# Substitutions in a helical minibinder against a PilZ domain protein

The starting design was a helical minibinder of 83 residues, set against a PilZ domain-containing protein from Ectothiorhodospira.

Target sequence: MNMGMDEKRDFQRLQVDHPVRVKELDSGREHQGLGRDLSPNGLSFYLDDPLPVGMQLAVAIEPIKALVAPLNAEVEVLRVDPEGLGYVVATKIQRML

Starting design: SEDFEELVKILKENFSDEEFERLKEMFRKVIEYGTKREIKILKNMAKEIVELKKKGEIEALKFFLKLFAFILSLIEEKIEKNQ

The binder's third helix lay along the target loop from Phe11 to Leu14. Its fourth helix covered a hydrophobic surface including the target's Leu38, Pro40, Ile61, Leu71 and Met96, then made polar contacts with the target's His18 and Lys65. Every structure and outcome described here was computed rather than measured. Substituted positions always belong to the binder, and each mutant was built on the running best and compared with it.

## Proline in place of Lys40, phenylalanine in place of Glu48

Honestly, this mutant looked like a wash in the prediction, and it was set aside. Phe48 removed a negative charge near the target's Glu7, kept its Phe11 and reached its Arg9. Pro40, like the lysine, only grazed the target's Gln12. Proline tends to strain helices, so opposing effects may have cancelled.

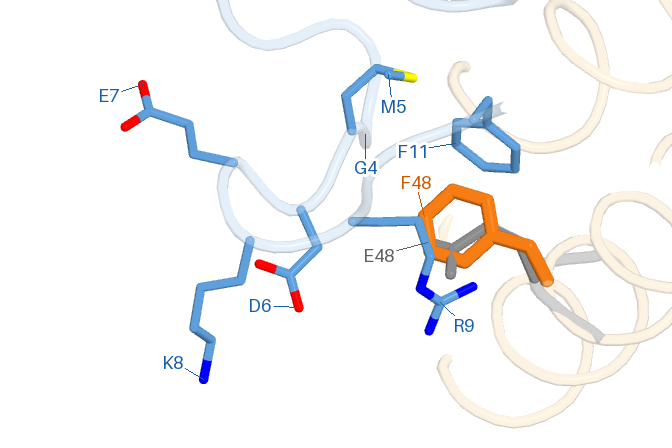
Phenylalanine in place of Glu48 near the target's Glu7, Arg9 and Phe11, with the old side chain gray, the new one orange and target residues blue. Each close-up shows one of several predicted models, with close polar atoms joined by dashes; the description keeps to bonds found in a majority of the models.

## Serine in place of Phe64, arginine in place of Ser73

Applied to this binder, the pair was predicted to be severely detrimental to binding. The mutant could not be placed reliably. In the fourth helix, Phe64 had covered the target's Phe11 and Pro40, while Ser73 had touched its Val68. Losing the ring or crowding the valine could explain the result.

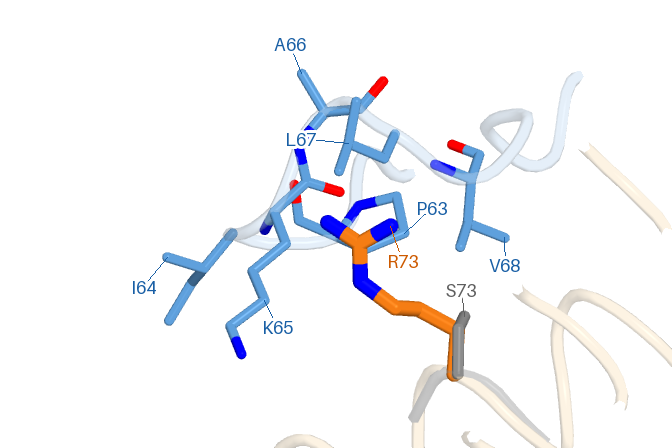
Arginine in place of Ser73, laid onto the earlier pose near the target's Lys65, Leu67 and Val68.

## Methionine in place of Leu67

This variant was about level with the running best in predicted binding and was not kept. Leucine had rested against the target's Leu38 and Pro40. The longer methionine kept Pro40 and reached the target's Leu71 and Met96 but left Leu38, apparently an even trade.

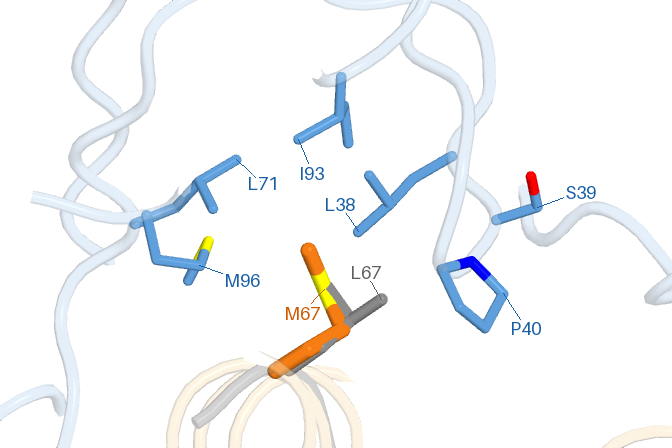
Methionine in place of Leu67 among the target's Leu38, Pro40, Leu71 and Met96.

## Serine in place of Thr35, tryptophan in place of Phe64

For these substitutions, the model expected binding to hold, so the running best stood. Neither residue at loop position 35 engaged the target steadily. Trp64 covered the target's Phe11 and Pro40 just as phenylalanine had, suggesting that either ring would serve.

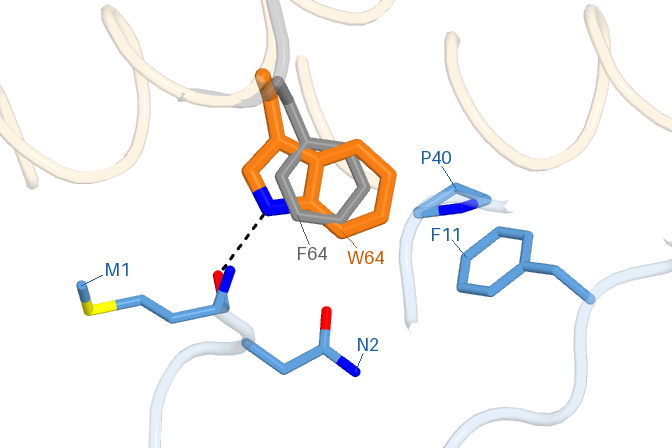
Tryptophan in place of Phe64 beside the target's Phe11 and Pro40.

## Glutamine in place of Glu77, isoleucine in place of Glu80

This mutant looked like a step backward in the prediction. Late in the fourth helix, Gln77 still touched the target's Ile64 but lost the hydrogen bonds to that residue's backbone and to the target's His18. Ile80 could not replace the salt bridge to the target's Lys65. This polar edge seemed to favor carboxylates, though either loss could have dominated.

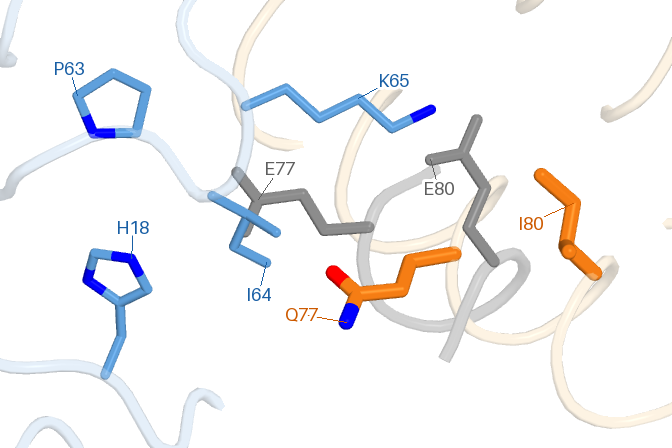
Glutamine in place of Glu77 and isoleucine in place of Glu80 near the target's His18, Ile64 and Lys65.

## Glutamine in place of Glu19, glutamate in place of Asn44

These substitutions were predicted to benefit binding, and the mutant became the running best. Neither original residue had held a steady contact. From the second helix, Gln19 hydrogen-bonded to the backbone of the target's Leu67. From the third, Glu44 lay against the target's Phe11 and bonded to its Gln12 backbone. Either new attachment may have helped.

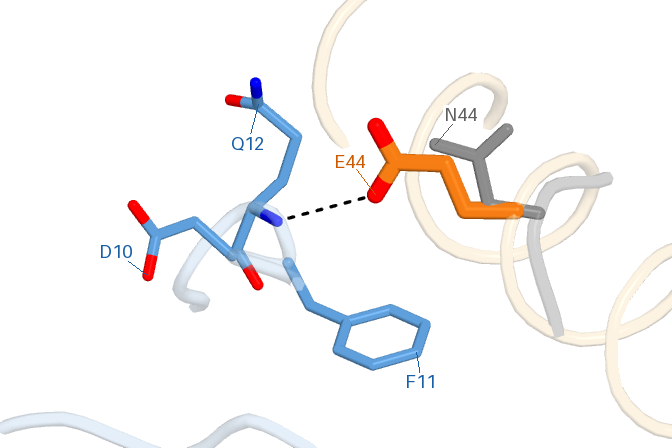
Glutamate in place of Asn44 beside the target's Asp10, Phe11 and Gln12.

## Phenylalanine in place of Ile41, asparagine in place of Phe64

This variant was a weaker predicted binder than the running best. Phe41 kept the target's Gln12 and Leu14 and added its Phe11, Ser39 and Pro40. The small, polar Asn64, however, left Phe11 and only brushed the target's Met5 and Pro40. As with serine, the missing ring at 64 was a plausible cause, although Phe41 might also have crowded the site.

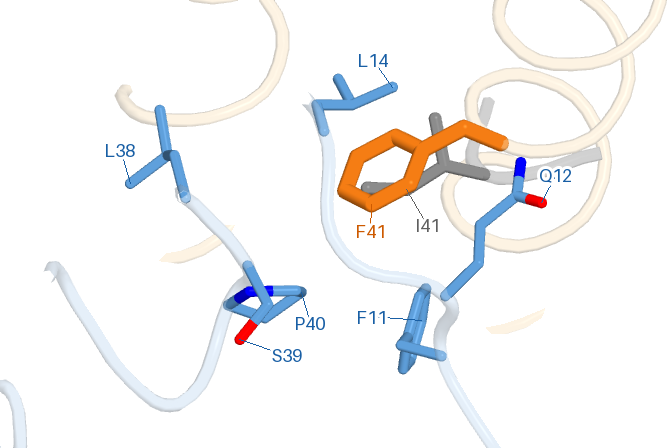
Phenylalanine in place of Ile41 among the target's Phe11, Gln12, Leu14 and Pro40.

## Methionine in place of Leu67, alongside Gln19 and Glu44

On this background, the model expected binding to rise, and the methionine was carried forward. It again reached the target's Leu71 and Met96, but now retained both Leu38 and Pro40. That fuller coverage may explain why a previously neutral substitution helped, even though Glu44 lost its backbone hydrogen bond.

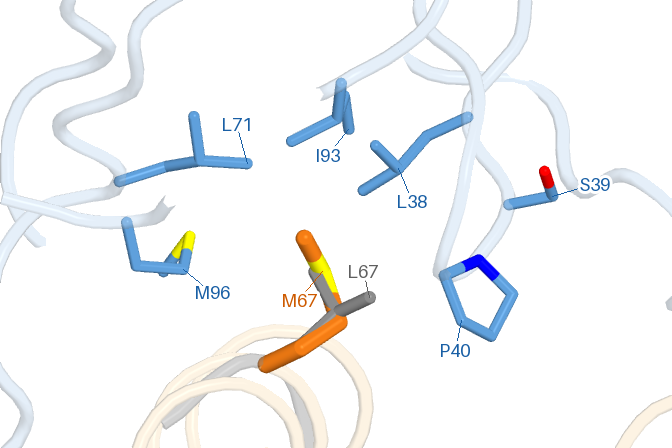
Methionine in place of Leu67 beside the target's Leu38, Pro40, Leu71 and Met96.

## Methionine in place of Ile71

This mutant looked like an improvement in the prediction and became the running best. With Met67 one helical turn away, Ile71 had left the target's Leu14 for its Pro40. Met71 touched both, along with the target's Leu38. A long, unbranched side chain probably spanned this hydrophobic patch more easily.

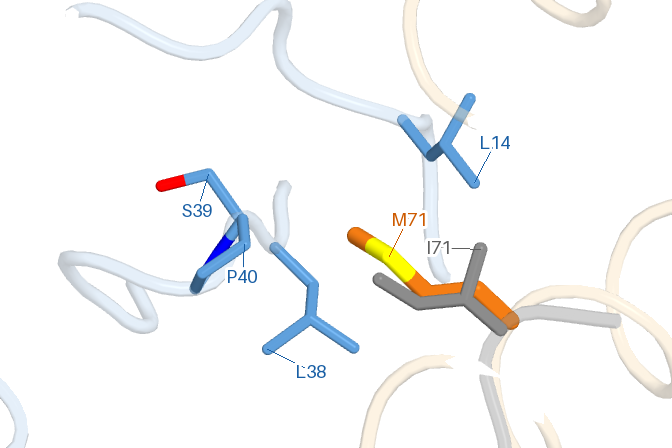
Methionine in place of Ile71 among the target's Leu14, Leu38, Ser39 and Pro40.

## Tryptophan in place of Phe63, glutamine in place of Ala69

The pair was predicted to be neutral for binding and was not adopted. Trp63 kept the target's Arg95 and Met96 and bonded to the Met96 backbone, but gave up its Pro40 and Ile93. Where alanine had grazed the target's Val68, Gln69 settled against it and bonded to the target backbone at Leu67 and Ala69. Gln19 lost its own bond, so gains and losses may have balanced.

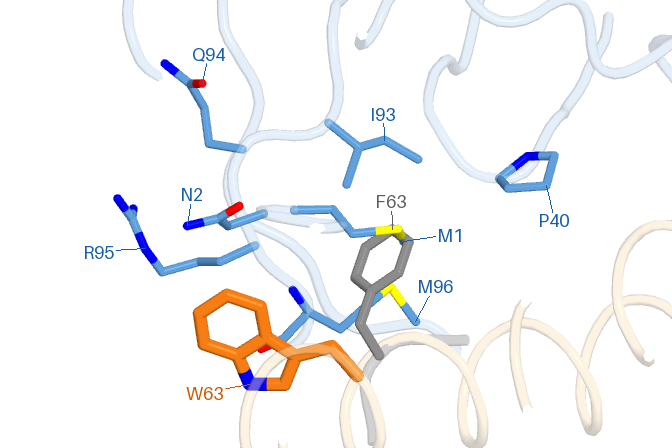
Tryptophan in place of Phe63 near the target's Pro40, Ile93, Arg95 and Met96.

## Lysine in place of Met26, glutamate in place of Arg37

This variant was predicted to bind far more weakly than the running best. Met26, in the second helix, had rested on the target's Lys65 and Val68. Lys26 held neither, perhaps repelled by the like charge. In the third helix, Glu37 still touched the target's Gln12 but lost the bond to its Arg13 backbone, plausibly because a carboxylate cannot donate a hydrogen bond.

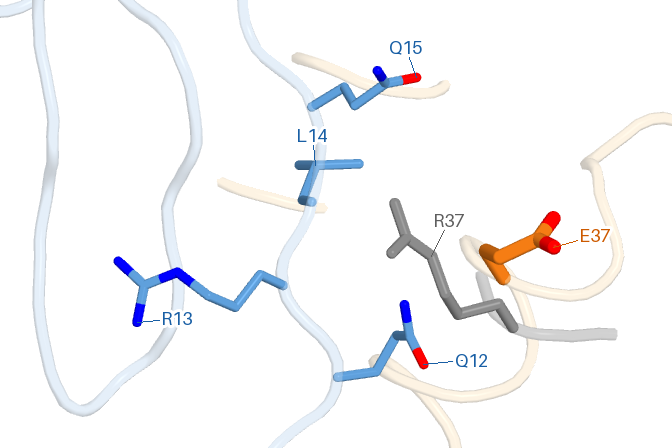
Glutamate in place of Arg37 near the target's Gln12, Arg13 and Leu14.

## Histidine in place of Lys66, lysine in place of Phe70

Here the model expected binding to fall sharply, and it found no dependable arrangement of the complex. Lys66 had touched the target's Met96 and bonded to its Leu97 backbone. Phe70 had nestled among the target's Leu38, Ile61, Ile64, Pro70 and Leu71. A charge in that hydrophobic pocket seemed the likelier cause, though it was not tested alone.

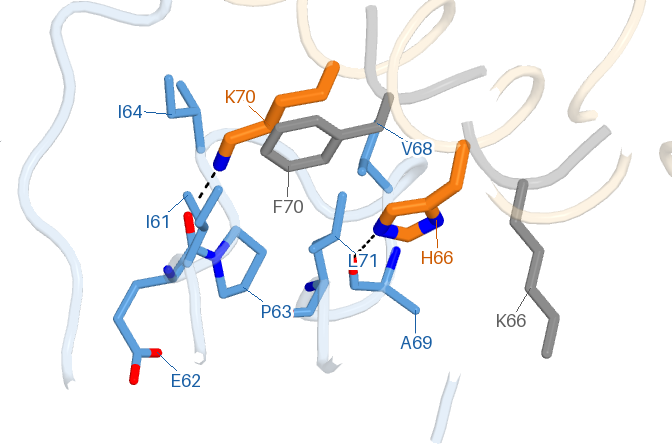
Histidine in place of Lys66 and lysine in place of Phe70, with the target's Ile61, Ile64, Val68 and Leu71.

## Methionine in place of Glu18, arginine in place of Glu48

Honestly, the prediction made this mutant look like a step backward. Glu18 had only skimmed the target's Leu67, and Met18 found no lasting partner. Glu48 by now formed a salt bridge with the target's Arg9, which Arg48 lost while keeping the target's Phe11. Since phenylalanine had been tolerated here earlier, repulsion may have mattered more than the bridge itself.

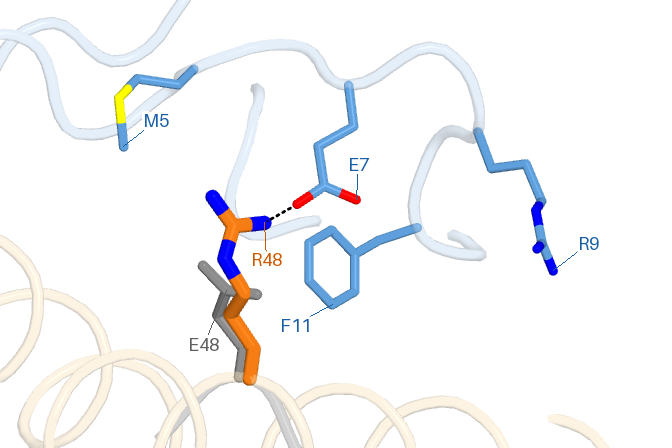
Arginine in place of Glu48 near the target's Glu7, Arg9 and Phe11.

## Glutamine in place of Met45

Applied to this binder, the substitution was predicted to be detrimental to binding. From the third helix, methionine had touched the target's Phe11 and Pro40, whereas glutamine kept only Pro40. The binder's Gln19 and Lys66 also lost their bonds to the target backbone. The side chains are similar in length, so polarity was probably the problem.

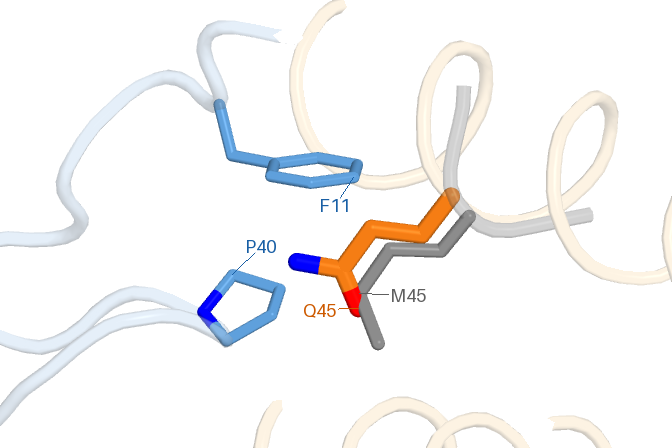
Glutamine in place of Met45 beside the target's Phe11 and Pro40.

## Threonine in place of Ile41

This variant was a much weaker predicted binder than the running best. Isoleucine had fitted against the target's Gln12 and Leu14, which the smaller, polar threonine scarcely reached. A new bond from the binder's Lys78 to the target's Gln15 backbone did not compensate. Position 41 appeared to need hydrophobic bulk.

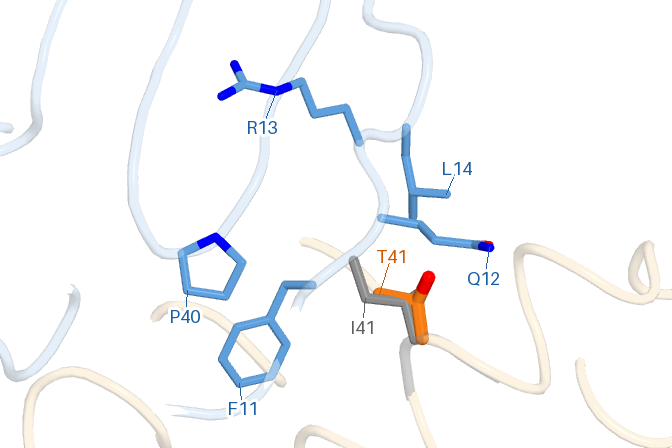
Threonine in place of Ile41 near the target's Gln12 and Leu14.

## Glutamine in place of Met71, glutamate in place of Leu74

For this pair, the model expected binding to drop steeply, and no reliable pose emerged. Met71 had covered the target's Leu14, Leu38 and Pro40, and Leu74 its Val16 and Ile64. Burying an amide and a carboxylate against those nonpolar residues would probably cost too much in lost hydration.

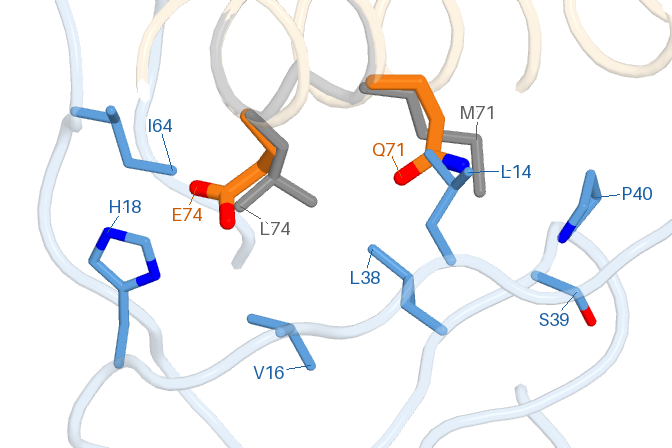
Glutamine in place of Met71 and glutamate in place of Leu74, laid onto the earlier pose near the target's Leu14, Val16, Leu38 and Ile64.

## Histidine in place of Arg37

This mutant looked like a step backward in the prediction. Histidine preserved both the contact with the target's Gln12 and the bond to its Arg13 backbone, so the local contacts did not explain the result. Farther away, the binder's Gln19 and Lys66 lost their backbone bonds, hinting at a shift in seating.

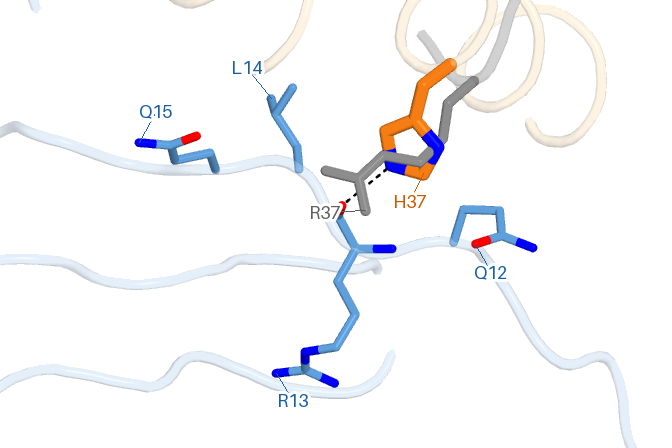
Histidine in place of Arg37 beside the target's Gln12 and Arg13.

## Phenylalanine in place of Glu38, tryptophan in place of Phe63

These substitutions were predicted to benefit binding, and both were kept. In the third helix, Glu38 had hardly reached the target's Leu14, whereas Phe38 packed against it. Trp63 again held the target's Arg95 and Met96 while leaving its Pro40 and Ile93. The binder's Lys78 gained a bond to the target's Gln15 backbone, and Gln19 lost its bond. Trp63 had appeared in a neutral pair, which pointed toward Phe38 without isolating it.

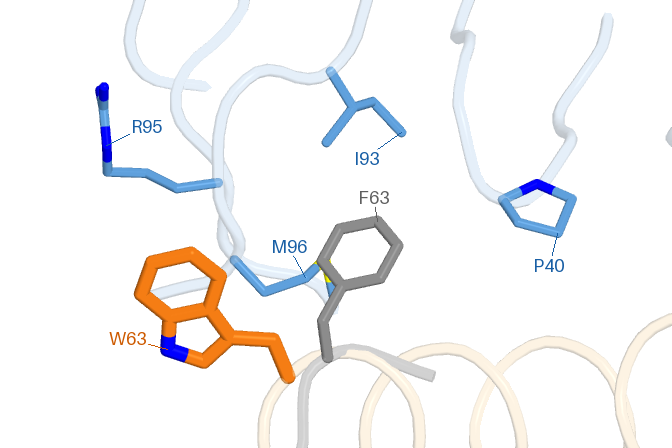
Tryptophan in place of Phe63 with the target's Pro40, Ile93, Arg95 and Met96.

## The resulting design and the target's preferences

That mutant was the overall best, with a confidently modelled interface and far better predicted binding than the start. It carried Gln19, Phe38, Glu44, Trp63, Met67 and Met71, although Gln19 and Glu44 no longer made steady contacts.

Final design: SEDFEELVKILKENFSDEQFERLKEMFRKVIEYGTKRFIKILKEMAKEIVELKKKGEIEALKWFLKMFAFMLSLIEEKIEKNQ

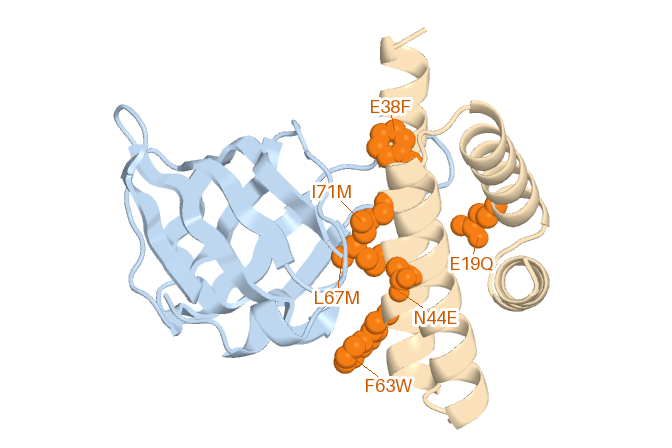
The whole final complex, with the target pale blue, the binder pale orange and side chains that differ from the start as orange spheres.

The predictions favored a continuous hydrophobic face on the binder's fourth helix. That meant methionines at 67 and 71 over the target's Leu38 and Pro40, an aromatic ring at 64 against its Phe11, Phe70 in the pocket by its Ile61 and Leu71, and Leu74 beside its Val16. Either phenylalanine or tryptophan served at 63. On the third helix, they favored Ile41 and probably Phe38 against the target's Leu14, with Met45 on its Pro40.

Around the rim, they favored Arg37 at the target's Arg13 backbone and, on evidence from a paired substitution, glutamates at 77 and 80 facing its His18 and Lys65. They disfavored small, polar or charged side chains in the hydrophobic center, most clearly at 41 and 45, and probably also positive charges facing the target's Arg9 or Lys65.